Side-chain swaps in a minibinder against the ATP synthase epsilon chain

The target is the ATP synthase epsilon chain from Clostridium.

Target sequence: MSKTFKVSIIAPGKAPIKMEAERLTTLTKDGQIEFKANHAPIIVSTIPTSTLIVNGDKKEEVFTSSGIIYIKENELKFCCDAVERPTDIDLERAEKSKDRAEKRLKENKNIDVERAKRALARANARINIISVNH

Starting minibinder sequence: QTYDFTNPVTLLLEVEDLDDPDAELERFWAVFSRGASPEQAFVKALDPPARDIVDAALEKLFGSGPIVLEGEETVEVEVAGNRYRVTVREPQ

All structures and binding outcomes here are computed from predicted complexes, and none is measured.

The first variant, R89F on the binder, is predicted to reduce binding relative to the starting design. R89, in strand 4, only grazes target P12, yet with phenylalanine the binder cannot be placed reliably. So faint a contact does not explain the loss. The start remains the incumbent, the best design so far and the base for each new variant.

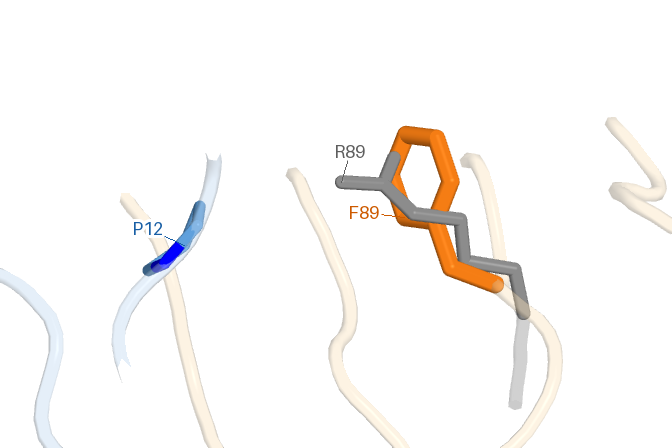
R89F near target P12, with the old side chain in gray, the new one in orange and the target in blue. The close-ups each come from a single predicted structure, whose polar contacts are dashed; some don't hold up in repeat predictions, and the text doesn't count them.

With P8L, R27L and F42Y on the binder, predicted binding goes up sharply. In strand 1, L8 keeps proline's contact with target Y70. In strand 2, L27 rests against target D81, whereas arginine lay on target P12. Loop residue 42 loses its hold on target I43. The leucines may fit the surface better, but no single swap can take the credit. All three carry forward.

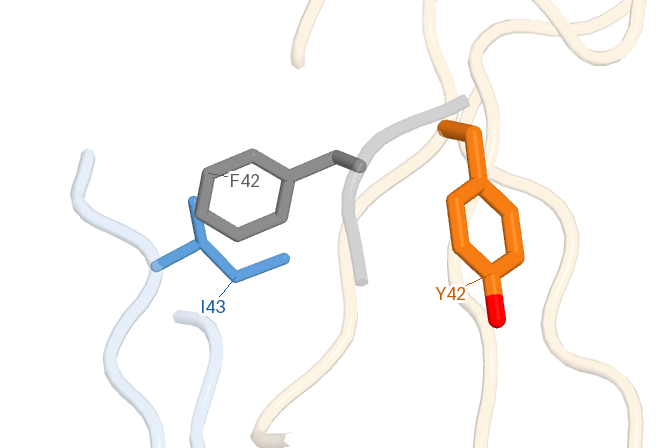
Binder swap F42Y beside target I43.

The binder bearing F5D, D20E and V43L is expected to stick far worse than the incumbent. Its loop residue F5 lies across target P41, I42, I43 and K72, and aspartate holds none of them. E20 preserves the salt bridge to target R104, while L43 just brushes target S45. Removing an aromatic ring from a largely nonpolar patch is the likeliest cost.

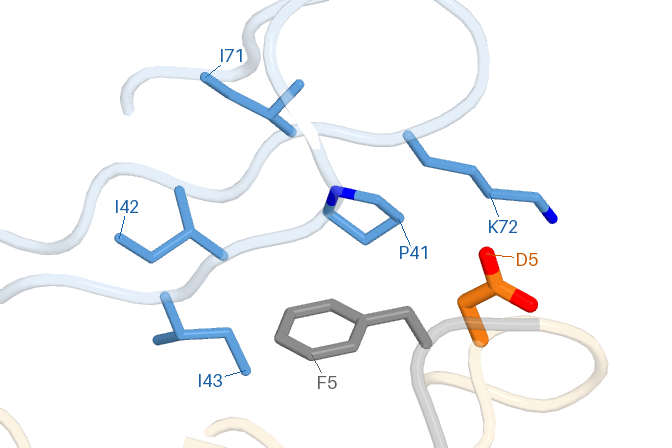
Binder swap F5D with target P41, I42, I43, I71 and K72.

The prediction for L12P is that it greatly weakens binding. Binder L12, in strand 1, sits against target P12, and the variant has no dependable placement. Proline lacks a backbone NH and restricts backbone angles, so it probably distorts the strand as well as removing the leucine contact.

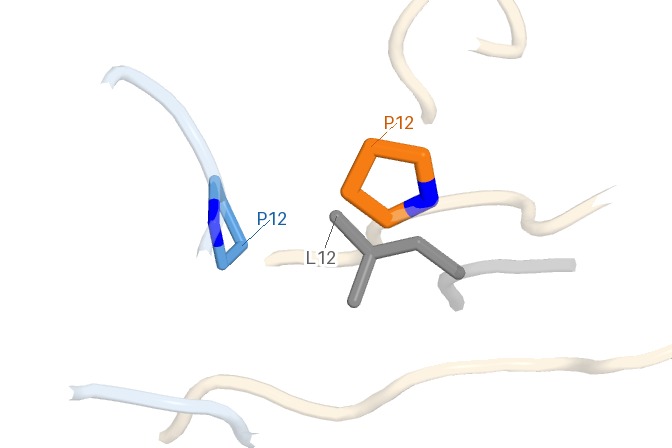
Binder swap L12P next to the target's own P12.

Together, D17N, L25P and V54I greatly reduce modelled binding. Binder D17, in strand 1, forms a salt bridge with target R115 that neutral asparagine cannot keep. Positions 25 and 54 have no lasting target contact before or after. The binder shifts, and its E24 and W29 lose their bonds to target R100 and D81, respectively. The lost charge or a loop stiffened by proline could be responsible.

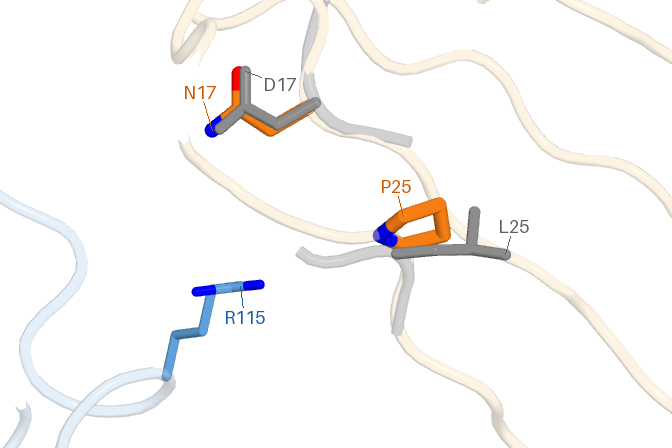
Binder swaps D17N and L25P with target R115.

With A50K alone, computed binding falls far below the incumbent's. A50, in helix 1, lightly touches target R118. Lysine gains a hydrogen bond to target S66, while binder D22 loses its backbone bond to target R100. The new bond is evidently not enough, perhaps because a long, positive side chain is poorly suited to a spot beside an arginine.

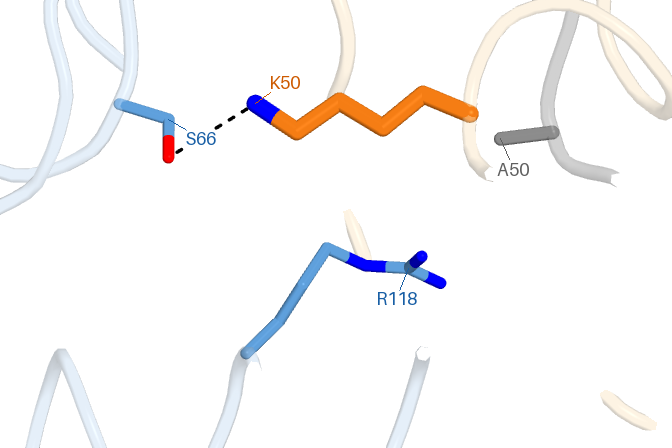
Binder swap A50K with target S66 and R118.

A binder carrying E24G, D47P and R89G is predicted to hold the target much less well. In the incumbent, loop residues E24 and D47 pair with target R100 and K29, and R89 skims target P12. The swaps remove these charges and alter backbone flexibility. The resulting complex is too uncertain to show which change matters most.

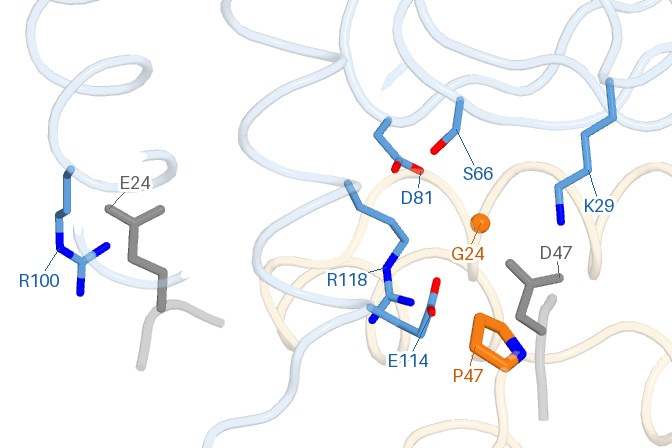
E24G and D47P, laid onto the incumbent's pose, with target K29, S66, D81, R100, E114 and R118.

The expectation for Y3F, L27R and D47S is much weaker binding. Binder Y3, which lies on target I43, loses its hydroxyl; L27, against target D81, reverts to arginine; and D47 gives up the charge that pairs with target K29. No trustworthy pose emerges, so the effects cannot be separated.

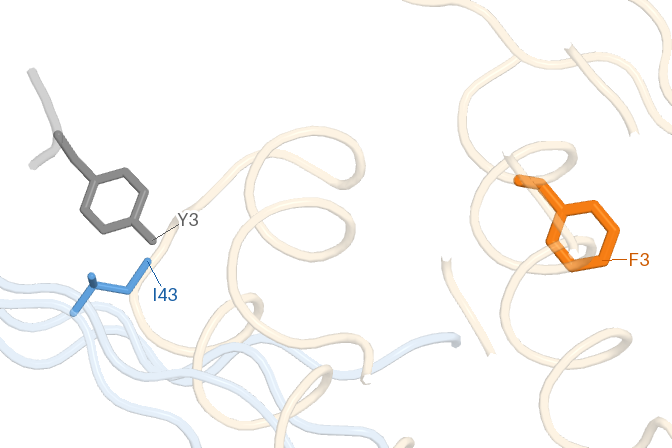
Y3F, laid onto the incumbent's pose, beside target I43.

The modelled effect of L8G, A45Y and P91L is a large drop in binding. Glycine removes the side chain that meets target Y70. Tyrosine adds bulk where binder A45 nestles against target S45 with a backbone hydrogen bond. P91 has no regular target partner. Lost packing and crowding are both plausible, but the variant's position on the target is unresolved.

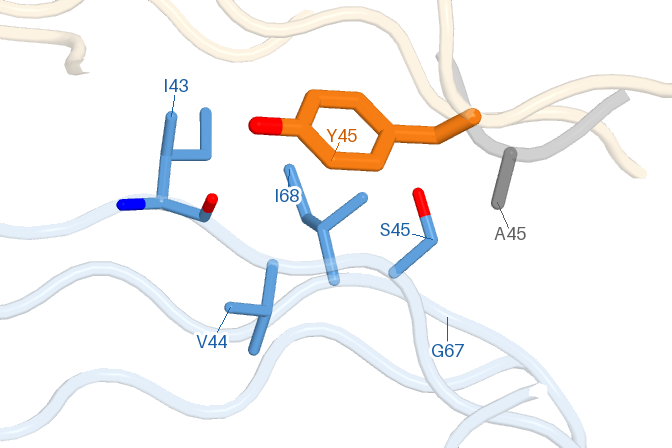
A45Y, laid onto the incumbent's pose, with target I43, V44, S45, G67 and I68.

With T6D, Y42F and N82R, predicted binding goes up. Where Y42 had no stable contact, the restored F42 settles against target I43, V44, S45 and I68. Binder V31 also gains contact with target Y70. D6 and R82 both land near like charges, target E73 and R115, which makes phenylalanine the most plausible contributor, though it is not tested alone. This variant becomes the incumbent.

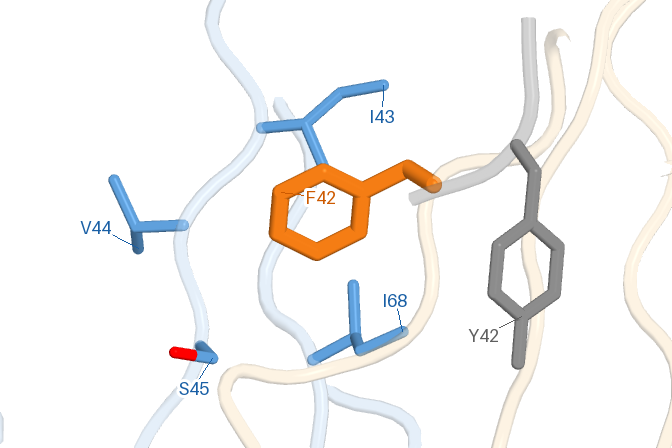
Binder swap Y42F with target I43, V44, S45 and I68.

The binder bearing D20N, E24W and D47T is modelled as sticking far worse. All three swaps remove loop acids. The salt bridges from D20 to target R104 and R115, and from E24 to target R100, disappear. Residue 47 leaves target E114 and only grazes target R118. Binder D17 and E26 lose bridges too, suggesting that this arginine-rich surface needs an acidic partner.

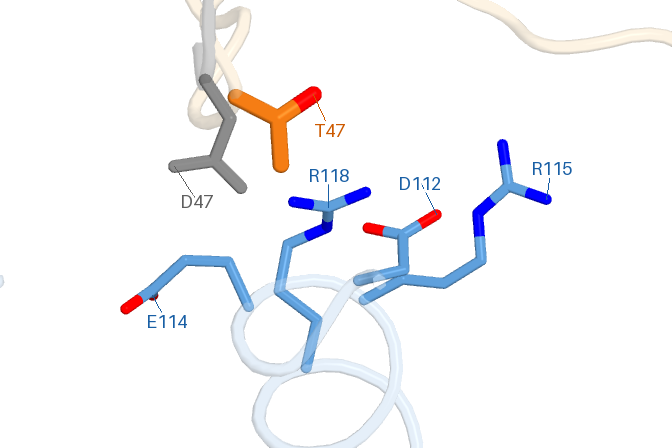
D47T, with the old binder laid onto the new pose, near target D112, E114, R115 and R118.

The prediction for T10V is essentially unchanged binding. Threonine and valine are similar in size and branching, and either one lies against target Y70 from strand 1, so the hydroxyl seems dispensable. Binder V31 loses its contact with target Y70 at little apparent net cost. The incumbent keeps T10.

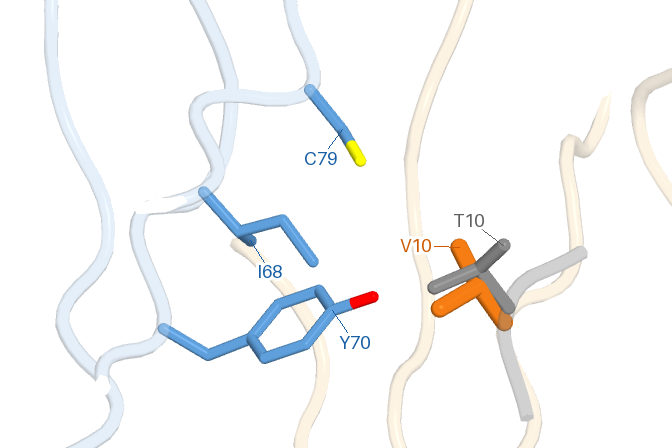
Binder swap T10V with target I68, Y70 and C79.

Combining D20R, L27I and A50R cuts computed binding severely. In the incumbent, D20 pairs with target R104 and R115, L27 meets target P12 and D81, and A50 sits by target R118. The variant cannot be positioned with confidence, but repulsion between the new arginines and the target's is a reasonable inference.

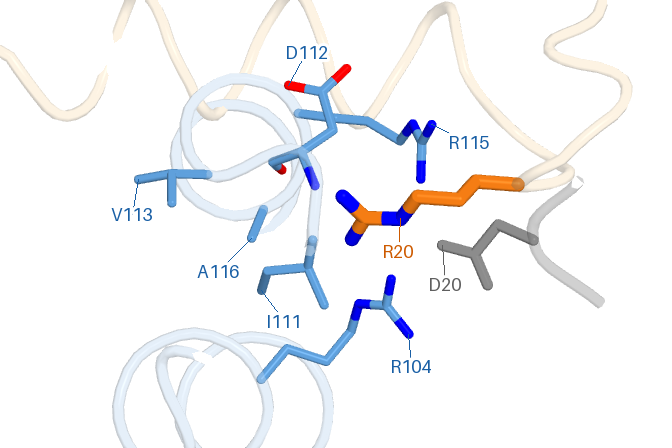
D20R, laid onto the incumbent's pose, with target R104, I111, D112, V113, R115 and A116.

With Y3L, K44Y and A50D, predicted binding goes down. L3 still touches target I43. Loop residue K44 lay along target S66, G67 and I68 and paired with target D81; tyrosine instead meets target S45 and I68. D50 gains salt bridges to target R115 and R118 but approaches the target's acidic D112, and binder D20 loses its bridge to R115. The new pairs may partly displace an existing one.

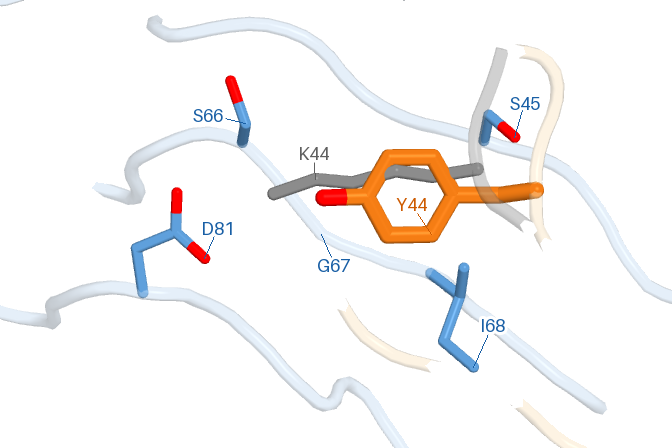
Binder swap K44Y with target S45, S66, G67, I68 and D81.

The binder bearing T10Y is expected to stick far worse than the incumbent. Tyrosine keeps the contact with target Y70 and reaches target C79, but binder F5, V31 and F42 lose interactions with target K72, Y70 and V44, respectively. Since valine is tolerated here, size is the likely problem, with the ring prying its neighbors away.

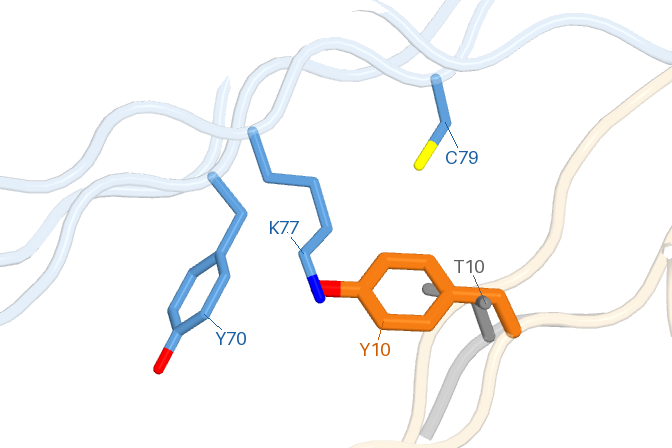
Binder swap T10Y with target Y70, K77 and C79.

The forecast for L12W, F42M and K44I is much weaker binding. W12 still meets target P12, but M42 holds none of phenylalanine's partners, and I44 trades lysine's contacts for target I43. Binder W29 also loses its hydrogen bond to target D81. A flexible methionine may be a poor substitute for the flat ring, although the other swaps could share the blame.

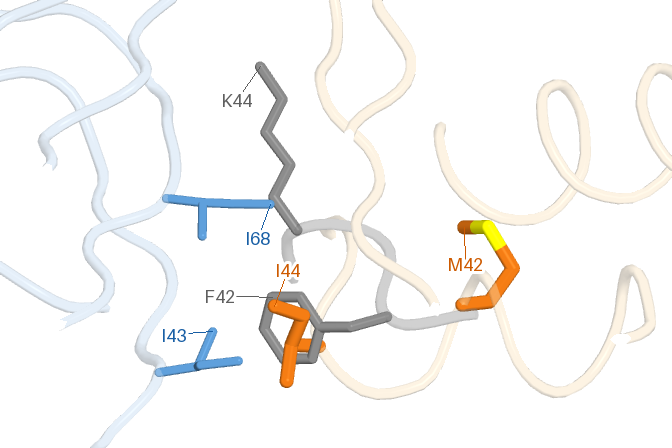
K44I and F42M, with the old binder laid onto the new pose, near target I43 and I68.

What K44S does to predicted binding is improve it greatly. Serine stays against target G67 and I68 while giving up target S66 and the salt bridge to target D81. Elsewhere, binder D22 regains its backbone hydrogen bond to target R100, and binder R82 bonds to the backbone of target N110. A small residue probably lets the binder seat better, outweighing the lost charge pair. K44S carries forward.

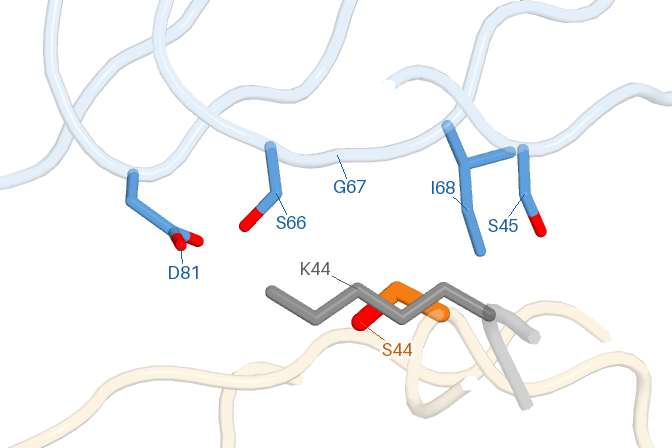
Binder swap K44S with target S45, S66, G67, I68 and D81.

With W29L, P49H and A50Q, modelled binding drops steeply. W29, in strand 2, covers target P12, I68, C79 and C80 and hydrogen-bonds to target D81. Leucine, smaller and lacking the ring NH, loses P12 and that bond. In helix 1, residue 49 exchanges target E114 for a glancing contact with target D112, and Q50 leans on target R118. Losing tryptophan is the likeliest cause, though not an isolated one.

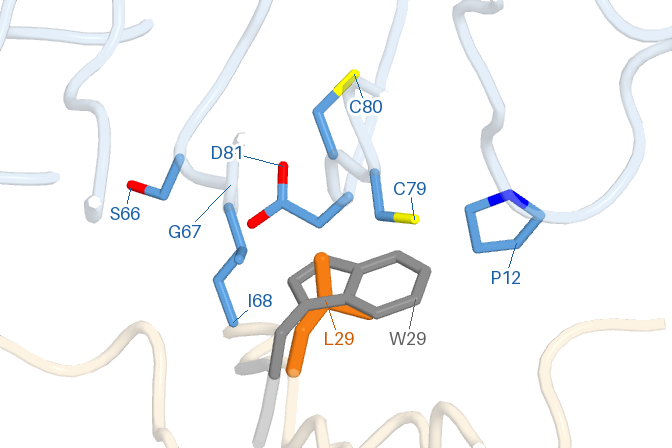
Binder swap W29L with target P12, S66, G67, I68, C79, C80 and D81.

The binder bearing F5G, D20N and L46F is predicted to stick worse than the incumbent. G5 abandons target P41, I42 and I43, N20 loses the bridges to target R104 and R115, and loop residue 46 keeps target K29 but not S45. Binder E24 and E26 pick up interactions with target R115, which may soften the loss.

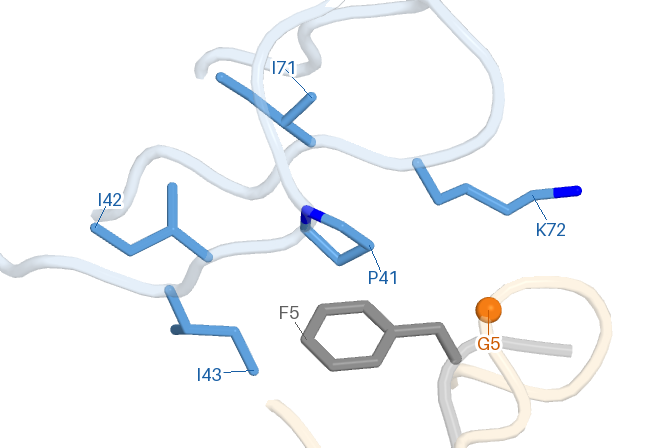
Binder swap F5G with target P41, I42, I43, I71 and K72.

The best design overall is the K44S variant, predicted to bind far better than the start and with a confidently modelled interface. It carries T6D, P8L, R27L, K44S and N82R, with position 42 back at phenylalanine.

Final sequence: QTYDFDNLVTLLLEVEDLDDPDAELELFWAVFSRGASPEQAFVSALDPPARDIVDAALEKLFGSGPIVLEGEETVEVEVAGRRYRVTVREPQ

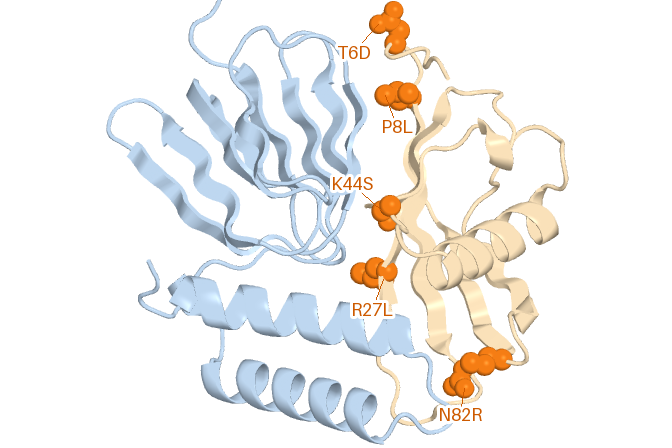
The final complex, with the target pale blue, the binder pale orange and side chains that differ from the start as orange spheres.

The predictions favor a binder that covers the target's strands and nearby loops with nonpolar side chains. Binder F5 lies over target P41 to I43, F42 over target I43 to S45 and I68, and W29 over target P12, I68, C79 and C80, with a hydrogen bond to D81. Binder leucines 8, 12 and 27 complete the cover. Against the target's helical arginines, R100, R104, R115, R118 and R122, the predictions favor acids at binder positions 17, 20, 22, 24, 26 and 47. Most of these preferences are inferred from contacts and combined swaps.

Single swaps give the clearest advice, and they favor modest size: serine at binder position 44, threonine or valine at 10, and alanine over lysine at 50. They also favor keeping R89, for reasons the contacts leave unclear. The predictions argue against proline at strand position 12, stripping the rings from 5, 29 or 42, and positive charge at 20 or 50. An extra hydrogen bond or salt bridge appears worthwhile only when the rest of the interface still fits.